Scientist: The target is the nucleoside diphosphate kinase regulator from Enterobacterales: MLKPAIIINELDAERIDMLLEHPEFASSPVAQALNAEIDRAEIVAPGEVPADVVTMNSRVRFIDLSTQEERTRTLVFPHDLKDSAEQLSVMAPIGAALLGMRAGNDISWHLPNGTVTQIKVLEIISQPKAS

The starting antibody Fv, numbered sequentially along each chain, is: VH: QVQLVQSGAEVKKPGSSVKVSCKASGGSFDDYSIHWVRQAPGQGLEWMGGIENFFRRKDYNQRFKGRVTITADESTSTAYMELSSLRSEDTAVYYCAREGDYSKLYGVLYYWGQGTLVTVSS VL: DIVMTQTPLSLSVTPGQPASISCRSSQSLVSNNGYNLLHWYLQKPGQSPQLLIYFASKRASGVPDRFSGSGSGTDFTLKISRVEAEDVGVYYCMQSYESTSTFGQGTKLEIK

Predicted structure:
Amino acid sequence: MLKPAIIINELDAERIDMLLEHPEFASSPVAQALNAEIDRAEIVAPGEVPADVVTMNSRVRFIDLSTQEERTRTLVFPHDLKDSAEQLSVMAPIGAALLGMRAGNDISWHLPNGTVTQIKVLEIISQPKAS
Amino acid sequence: QVQLVQSGAEVKKPGSSVKVSCKASGGSFDDYSIHWVRQAPGQGLEWMGGIENFFRRKDYNQRFKGRVTITADESTSTAYMELSSLRSEDTAVYYCAREGDYSKLYGVLYYWGQGTLVTVSS
Amino acid sequence: DIVMTQTPLSLSVTPGQPASISCRSSQSLVSNNGYNLLHWYLQKPGQSPQLLIYFASKRASGVPDRFSGSGSGTDFTLKISRVEAEDVGVYYCMQSYESTSTFGQGTKLEIK
């Protein structure tokens, strides 16, 4: 399906590239999807990501439109995950889908069993500048 | 490390219901799907359904025609499977299973509980 | 429902010899992003099932490399290069391609 290229700062892009080369992630479906997104991403200088774009360490309020369940999470690298009630790893399928989304937009998310669901970013509560 | 501990064996009469629990430890409960699989004596494995805990998305094997209800309680890290209108052919060992970290949502049953024997007899 | 057919249903093997189990699905198990959603489990006597192989060919953590999986689409094979005594039990293939997962009938492996 049509999905616009994400915007990511160069520091986060470099850190994600290094993460995806780690053997524990190499064959995972999430790693392959993230590689594809980074390969076509618009890379910008730290601090130049638009304020309405989800970045690493953004605190995001979002909703699954099929279940109407809202969640608020801080998007983190796996090694920084300490509290799953407050944080969401970028290597989790939902975390990978959120990276680079704009507030108010939704994305079709294709589950492996062919089910399609919609995730919508309701609000970016905070976005750190060069995390 | 991941551990799935199930509730103890139960003896039930036909027409009643059973609710089996599966307590997960050693990981983030909200990030994983829990599946239920049963095995009648001398028989193979049969997938019953599952719950994706983050958004509480549920899938059921339609062969049970709405007799199965799967729920979760994140405050206790426990998933439940309730089977209603029990029949003698529902006598089986009921397993819970969790997906692995790097194959989430792909239905790969990486970690298994010890199983719960449910006997349905008059 | 996707029907999973295993052959043979029973296998008797001399220790040290290879074993091969076939699993055939009634339709392709290739996901939209190219993964074969076919997995292999071993249930040893008196135990819960354990994952051996996922995505047709990936070994689960701790599984010896004498176990290998191959195949794509509808035809899949589990191979044991040298059978050991602890390999006895029932082997199941499982598809997770559609929302209702299904298992093969099982293949009982015994030592001669």

Colleague: All structures and binding changes here are computed predictions, not laboratory measurements.

Scientist: The first trial combines VL Asn33→Ser and VL Tyr97→Asp. What happens?

Colleague: VL Asn33 grazes target Pro29, and VL Tyr97 brushes target Pro112 and Asn113. The calculation strongly disfavors the pair. No reliable binding pose emerges, and neither substitution can be blamed individually.

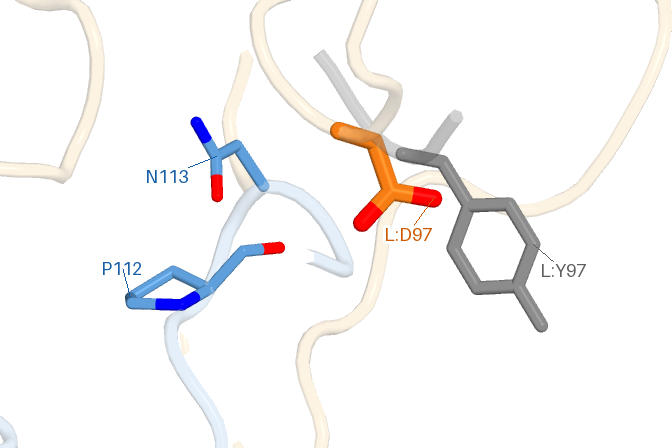
VL Tyr97→Asp beside target Pro112 and Asn113, with the old side chain gray, the new one orange and target residues blue. Each close-up shows one of several predicted models, with close polar atoms joined by dashes; a bond that most other predictions lack is treated as absent in the text.

Scientist: What about VH Tyr106→Ala?

Colleague: This tyrosine rests against target Pro29 and Pro112. Alanine is heavily disfavored. The antibody's placement becomes uncertain, probably because a methyl group cannot replace the broad ring against those prolines.

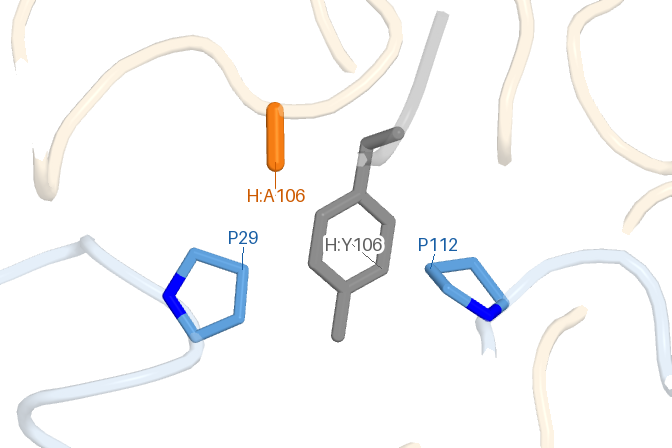
VH Tyr106→Ala laid onto the reference pose, with target Pro29 and Pro112.

Scientist: And VH Tyr102→Phe?

Colleague: The tyrosine lies against target Glu24 and Phe25 and hydrogen-bonds to Glu24. Phenylalanine is disfavored, leaving no dependable pose. Only the hydroxyl is removed, which suggests that its hydrogen bonding helps seat this design.

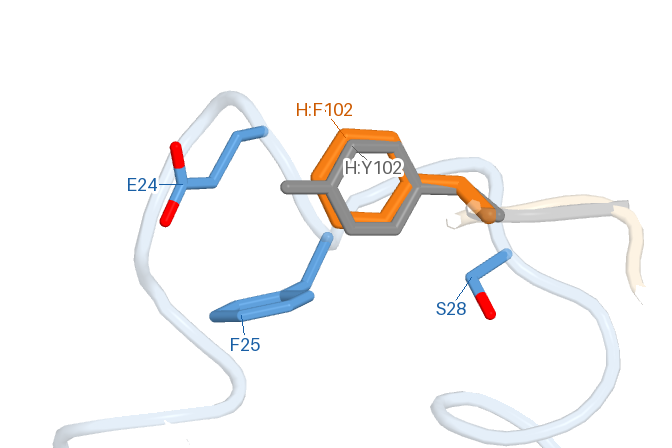
VH Tyr102→Phe with target Glu24, Phe25 and Ser28.

Scientist: How does VL Tyr97→Leu fare?

Colleague: The tyrosine only skims target Pro112 and Asn113. The calculation favors leucine, and this variant becomes the reference, the design that subsequent substitutions build on and are compared with. Leucine touches the same residues just as lightly, so the contacts do not explain the gain.

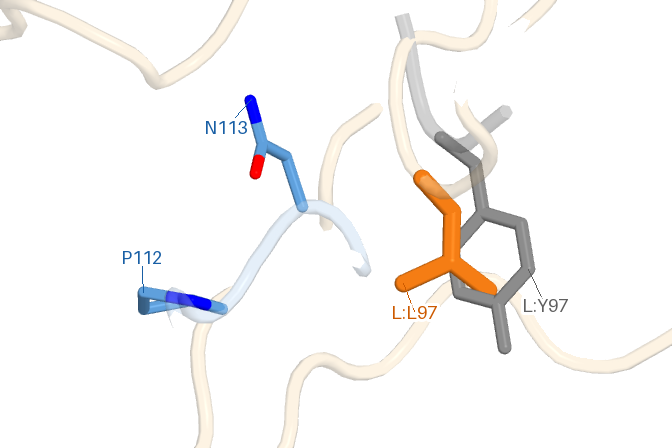
VL Tyr97→Leu with target Pro112 and Asn113.

Scientist: What does VL Ser31→Gly do?

Colleague: The serine has no persistent contact with the target. Glycine is strongly disfavored, and the complex cannot be modelled with confidence. Its extra backbone freedom may unsettle the first VL binding loop.

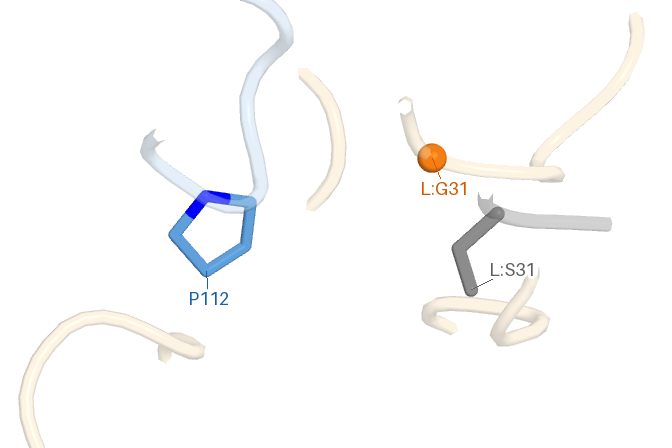
VL Ser31→Gly with target Pro112.

Scientist: Suppose VL Asn33→Asp comes with VL Phe55→Ser?

Colleague: The asparagine lightly touches target Pro29 and Gln32, while the phenylalanine presses on Pro29. This pair is heavily disfavored. No convincing pose remains, perhaps because of the lost ring, the added negative charge or both.

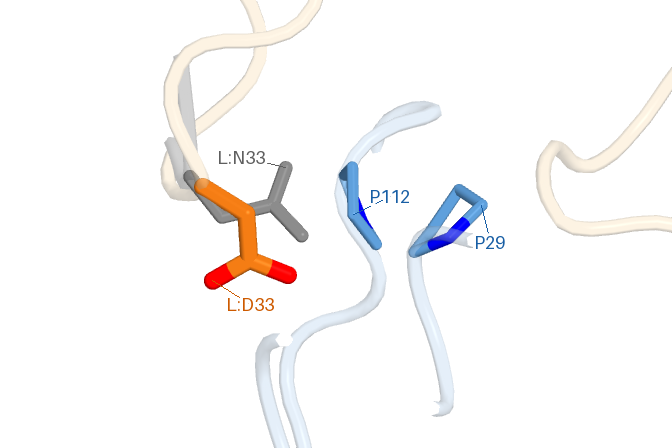
VL Asn33→Asp laid onto the reference pose, with target Pro29 and Pro112.

Scientist: What about VL Asn32→Lys?

Colleague: This asparagine makes no consistent target contact in the reference. The calculation strongly disfavors lysine and cannot settle on a placement. A long, charged side chain may fit poorly here, but the contacts offer no explanation.

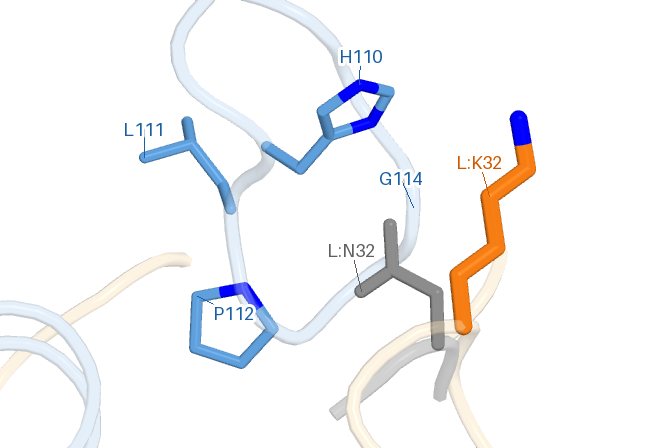
VL Asn32→Lys with target His110, Leu111, Pro112 and Gly114.

Scientist: And VH Phe54→Arg?

Colleague: The phenylalanine nestles among target Phe62, Arg71, Arg73, Leu88 and Ile94, with a backbone hydrogen bond to Arg71. Arginine is strongly disfavored, with no trustworthy pose. It likely sacrifices hydrophobic packing while bringing positive charge beside two target arginines.

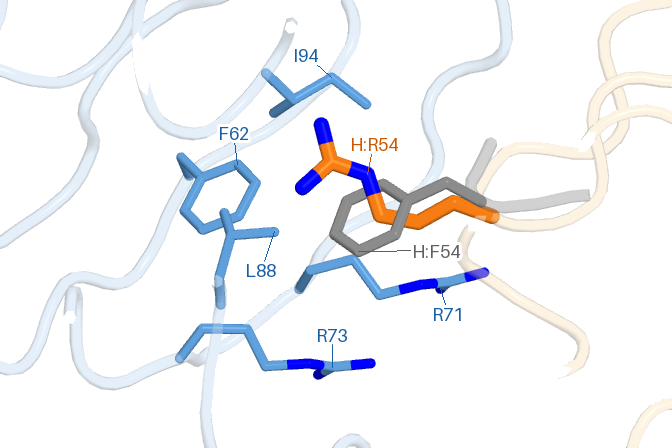
VH Phe54→Arg laid onto the reference pose, with target Phe62, Arg71, Arg73, Leu88 and Ile94.

Scientist: How about VL Tyr35→Phe together with VL Leu37→Phe?

Colleague: The tyrosine hydrogen-bonds to target Gln32 and the Ser27 backbone, and lies against Pro29 and Gln32. The leucine just reaches target Pro112. The pair is favored and becomes the reference.

VL Phe35 gives up those hydrogen bonds but covers target Ser27, Ser28, Pro29 and Gln32, while VL Phe37 meets target Pro112 and Asn113. The pose shifts, moving VH Tyr102 off target Phe25 and onto Met91, Ala92 and Pro93. VH Asp30 loses its salt bridge to target Arg73, and VH Phe55 its backbone hydrogen bond to target Thr67. Broader packing may outweigh these losses, though neither substitution can take sole credit.

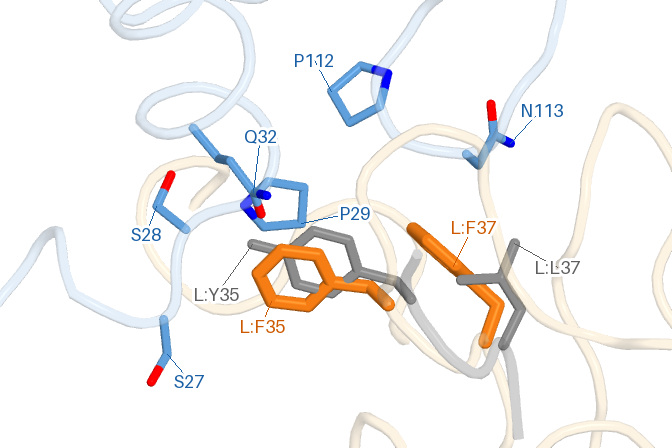
VL Tyr35→Phe and VL Leu37→Phe with target Ser27, Ser28, Pro29, Gln32, Pro112 and Asn113.

Scientist: What happens with VH Phe54→Tyr?

Colleague: The phenylalanine still sits among target Phe62, Arg71, Arg73, Leu88 and Ile94. Tyrosine is disfavored by a wide margin. It retains these contacts except Arg73. VH Phe55 regains its bond to target Thr67 but leaves Ile119, and hydrogen bonds from VL Asn32 to target His110 and between the VL Glu98 and target Asn113 backbones disappear. The largely nonpolar patch may accommodate a hydroxyl poorly, disturbing the fit elsewhere.

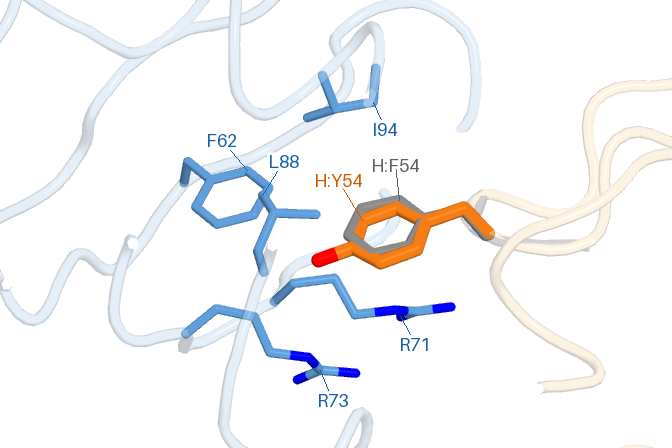
VH Phe54→Tyr with target Phe62, Arg71, Arg73, Leu88 and Ile94.

Scientist: And VH Arg56→His with VL Phe35→Tyr?

Colleague: The arginine lies near the similarly charged target Arg71, and the phenylalanine covers target Ser27 through Pro29 and Gln32. The calculation disfavors this combination. Histidine touches and hydrogen-bonds to target Glu69. Tyrosine recovers the bond to the target Ser27 backbone but loses Ser28, and VH Phe55 loses target Ile119. The new hydrogen bonds apparently do not compensate, but the two substitutions' effects cannot be separated.

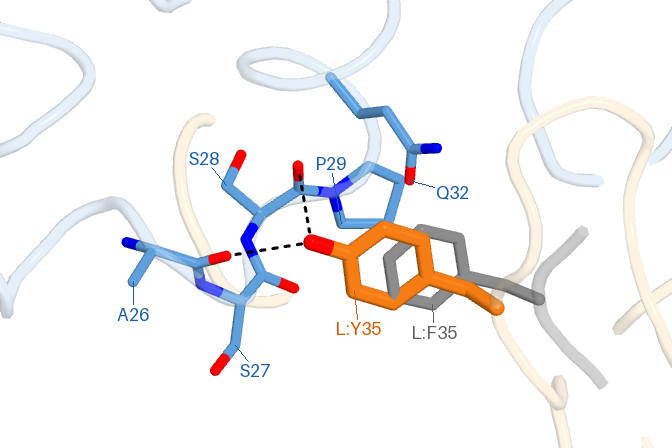
VL Phe35→Tyr with target Ala26, Ser27, Ser28, Pro29 and Gln32.

Scientist: What does VL Glu98→Gly do?

Colleague: The glutamate hydrogen-bonds through its backbone to target Asn113 and leans on Gly114. Glycine is favored and joins the reference. The backbone bonds persist without the Gly114 contact, VH Ser103 gains target Met91, and VH Phe55 loses target Ile119. The side chain seems dispensable, and glycine may let the loop settle more easily.

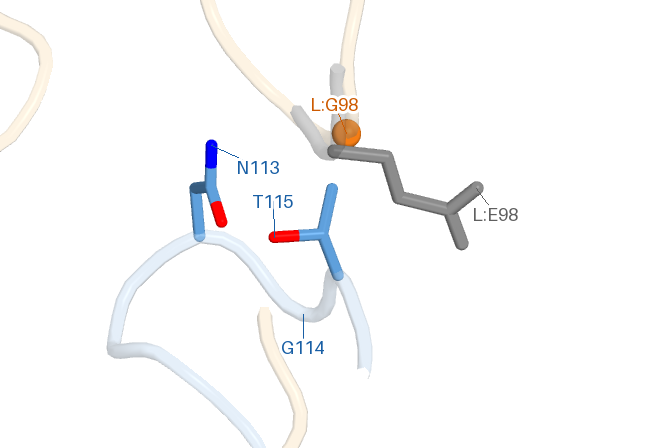
VL Glu98→Gly with target Asn113, Gly114 and Thr115.

Scientist: How does VH Asp30→Glu fare?

Colleague: The aspartate now only grazes target Ser84. The calculation favors glutamate, so it is carried forward. It hydrogen-bonds to Ser84, plausibly because the extra methylene gives the same charge a longer reach.

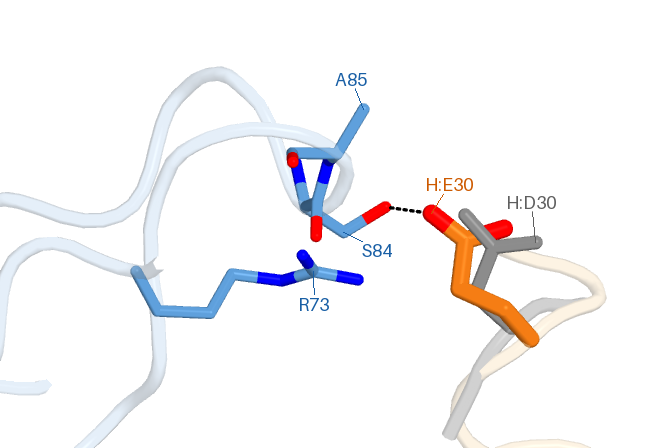
VH Asp30→Glu with target Arg73, Ser84 and Ala85.

Scientist: What about VL Phe35→Ile plus VL Lys58→Tyr?

Colleague: The phenylalanine covers target Ser27 through Pro29 and Gln32, and the lysine brushes Ser27. The calculation is essentially indifferent, so the reference stays. Isoleucine keeps those contacts except Ser28, and tyrosine rests on Ser27. Elsewhere, VH Tyr106 gains target Val30 and a hydrogen bond to Asn113, VL Asn33 gains target Ala33, and VL Phe37 loses target Pro112. Gains and losses may cancel.

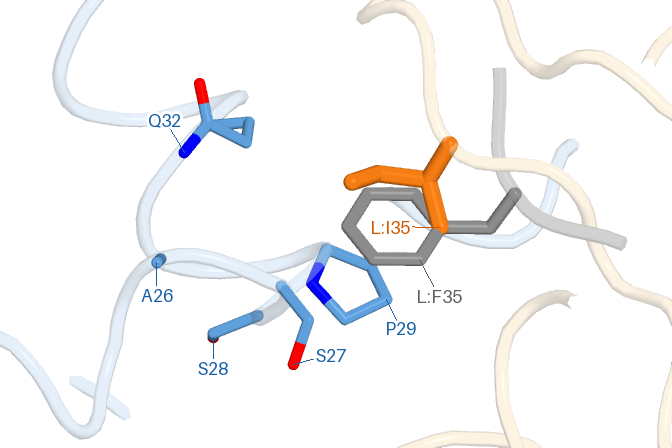
VL Phe35→Ile with target Ala26, Ser27, Ser28, Pro29 and Gln32.

Scientist: And VL Phe37→Trp?

Colleague: The phenylalanine sits against target Pro112 and Asn113. Tryptophan is disfavored. It adds target Pro29, while VH Phe54 gains target Arg73 and VH Tyr106 gains target Val30. However, VH Ser103 loses target Met91 and VH Lys104 loses target Glu24, so the larger ring may displace the third VH binding loop.

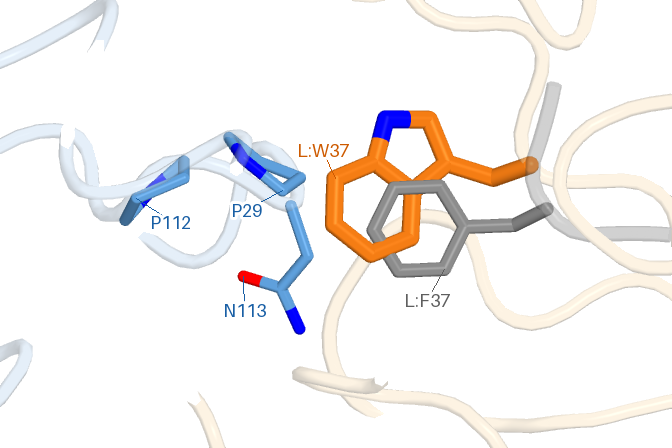
VL Phe37→Trp with target Pro29, Pro112 and Asn113.

Scientist: Which design ranks highest overall?

Colleague: The one with VH Asp30→Glu and VL Tyr35→Phe, Leu37→Phe, Tyr97→Leu and Glu98→Gly. It is strongly favored over the start and has a confidently predicted interface: VH: QVQLVQSGAEVKKPGSSVKVSCKASGGSFEDYSIHWVRQAPGQGLEWMGGIENFFRRKDYNQRFKGRVTITADESTSTAYMELSSLRSEDTAVYYCAREGDYSKLYGVLYYWGQGTLVTVSS VL: DIVMTQTPLSLSVTPGQPASISCRSSQSLVSNNGFNFLHWYLQKPGQSPQLLIYFASKRASGVPDRFSGSGSGTDFTLKISRVEAEDVGVYYCMQSLGSTSTFGQGTKLEIK

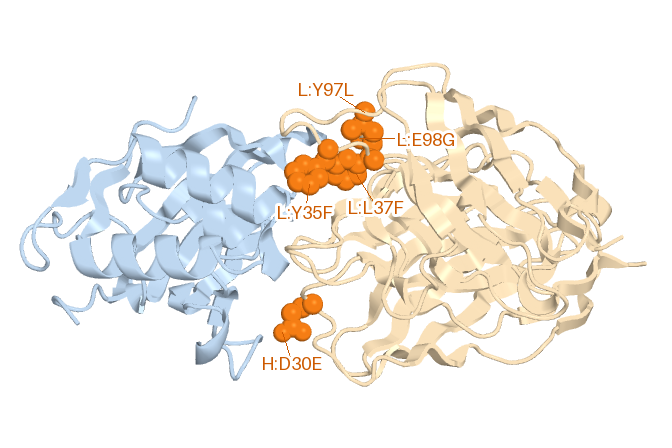
The final complex, with the target pale blue, the binder pale orange and side chains that differ from the start as orange spheres.

Scientist: So what does this target want from a binder?

Colleague: The predictions favor aromatic rings against its nonpolar patches and prolines. VH Phe54 and the untested VH Phe55 cover target Phe62 and Ile94, VH Tyr102 lies along target Met91 through Pro93, and VH Tyr106 meets target Pro93 and Pro112. VL Phe35 and Phe37, favored together, cover target Pro29 and Pro112 respectively, with VL Phe55 also on Pro29.

Around these, the predictions favor glutamate at VH 30 reaching target Ser84, leucine at VL 97, glycine at VL 98 with backbone bonds to target Asn113, and retaining VL Ser31 and Asn32. They argue against positive charge or a hydroxyl at VH 54, trimming VH Tyr102 or Tyr106, and enlarging VL 37 to tryptophan. Added contacts alone do not ensure better predicted binding.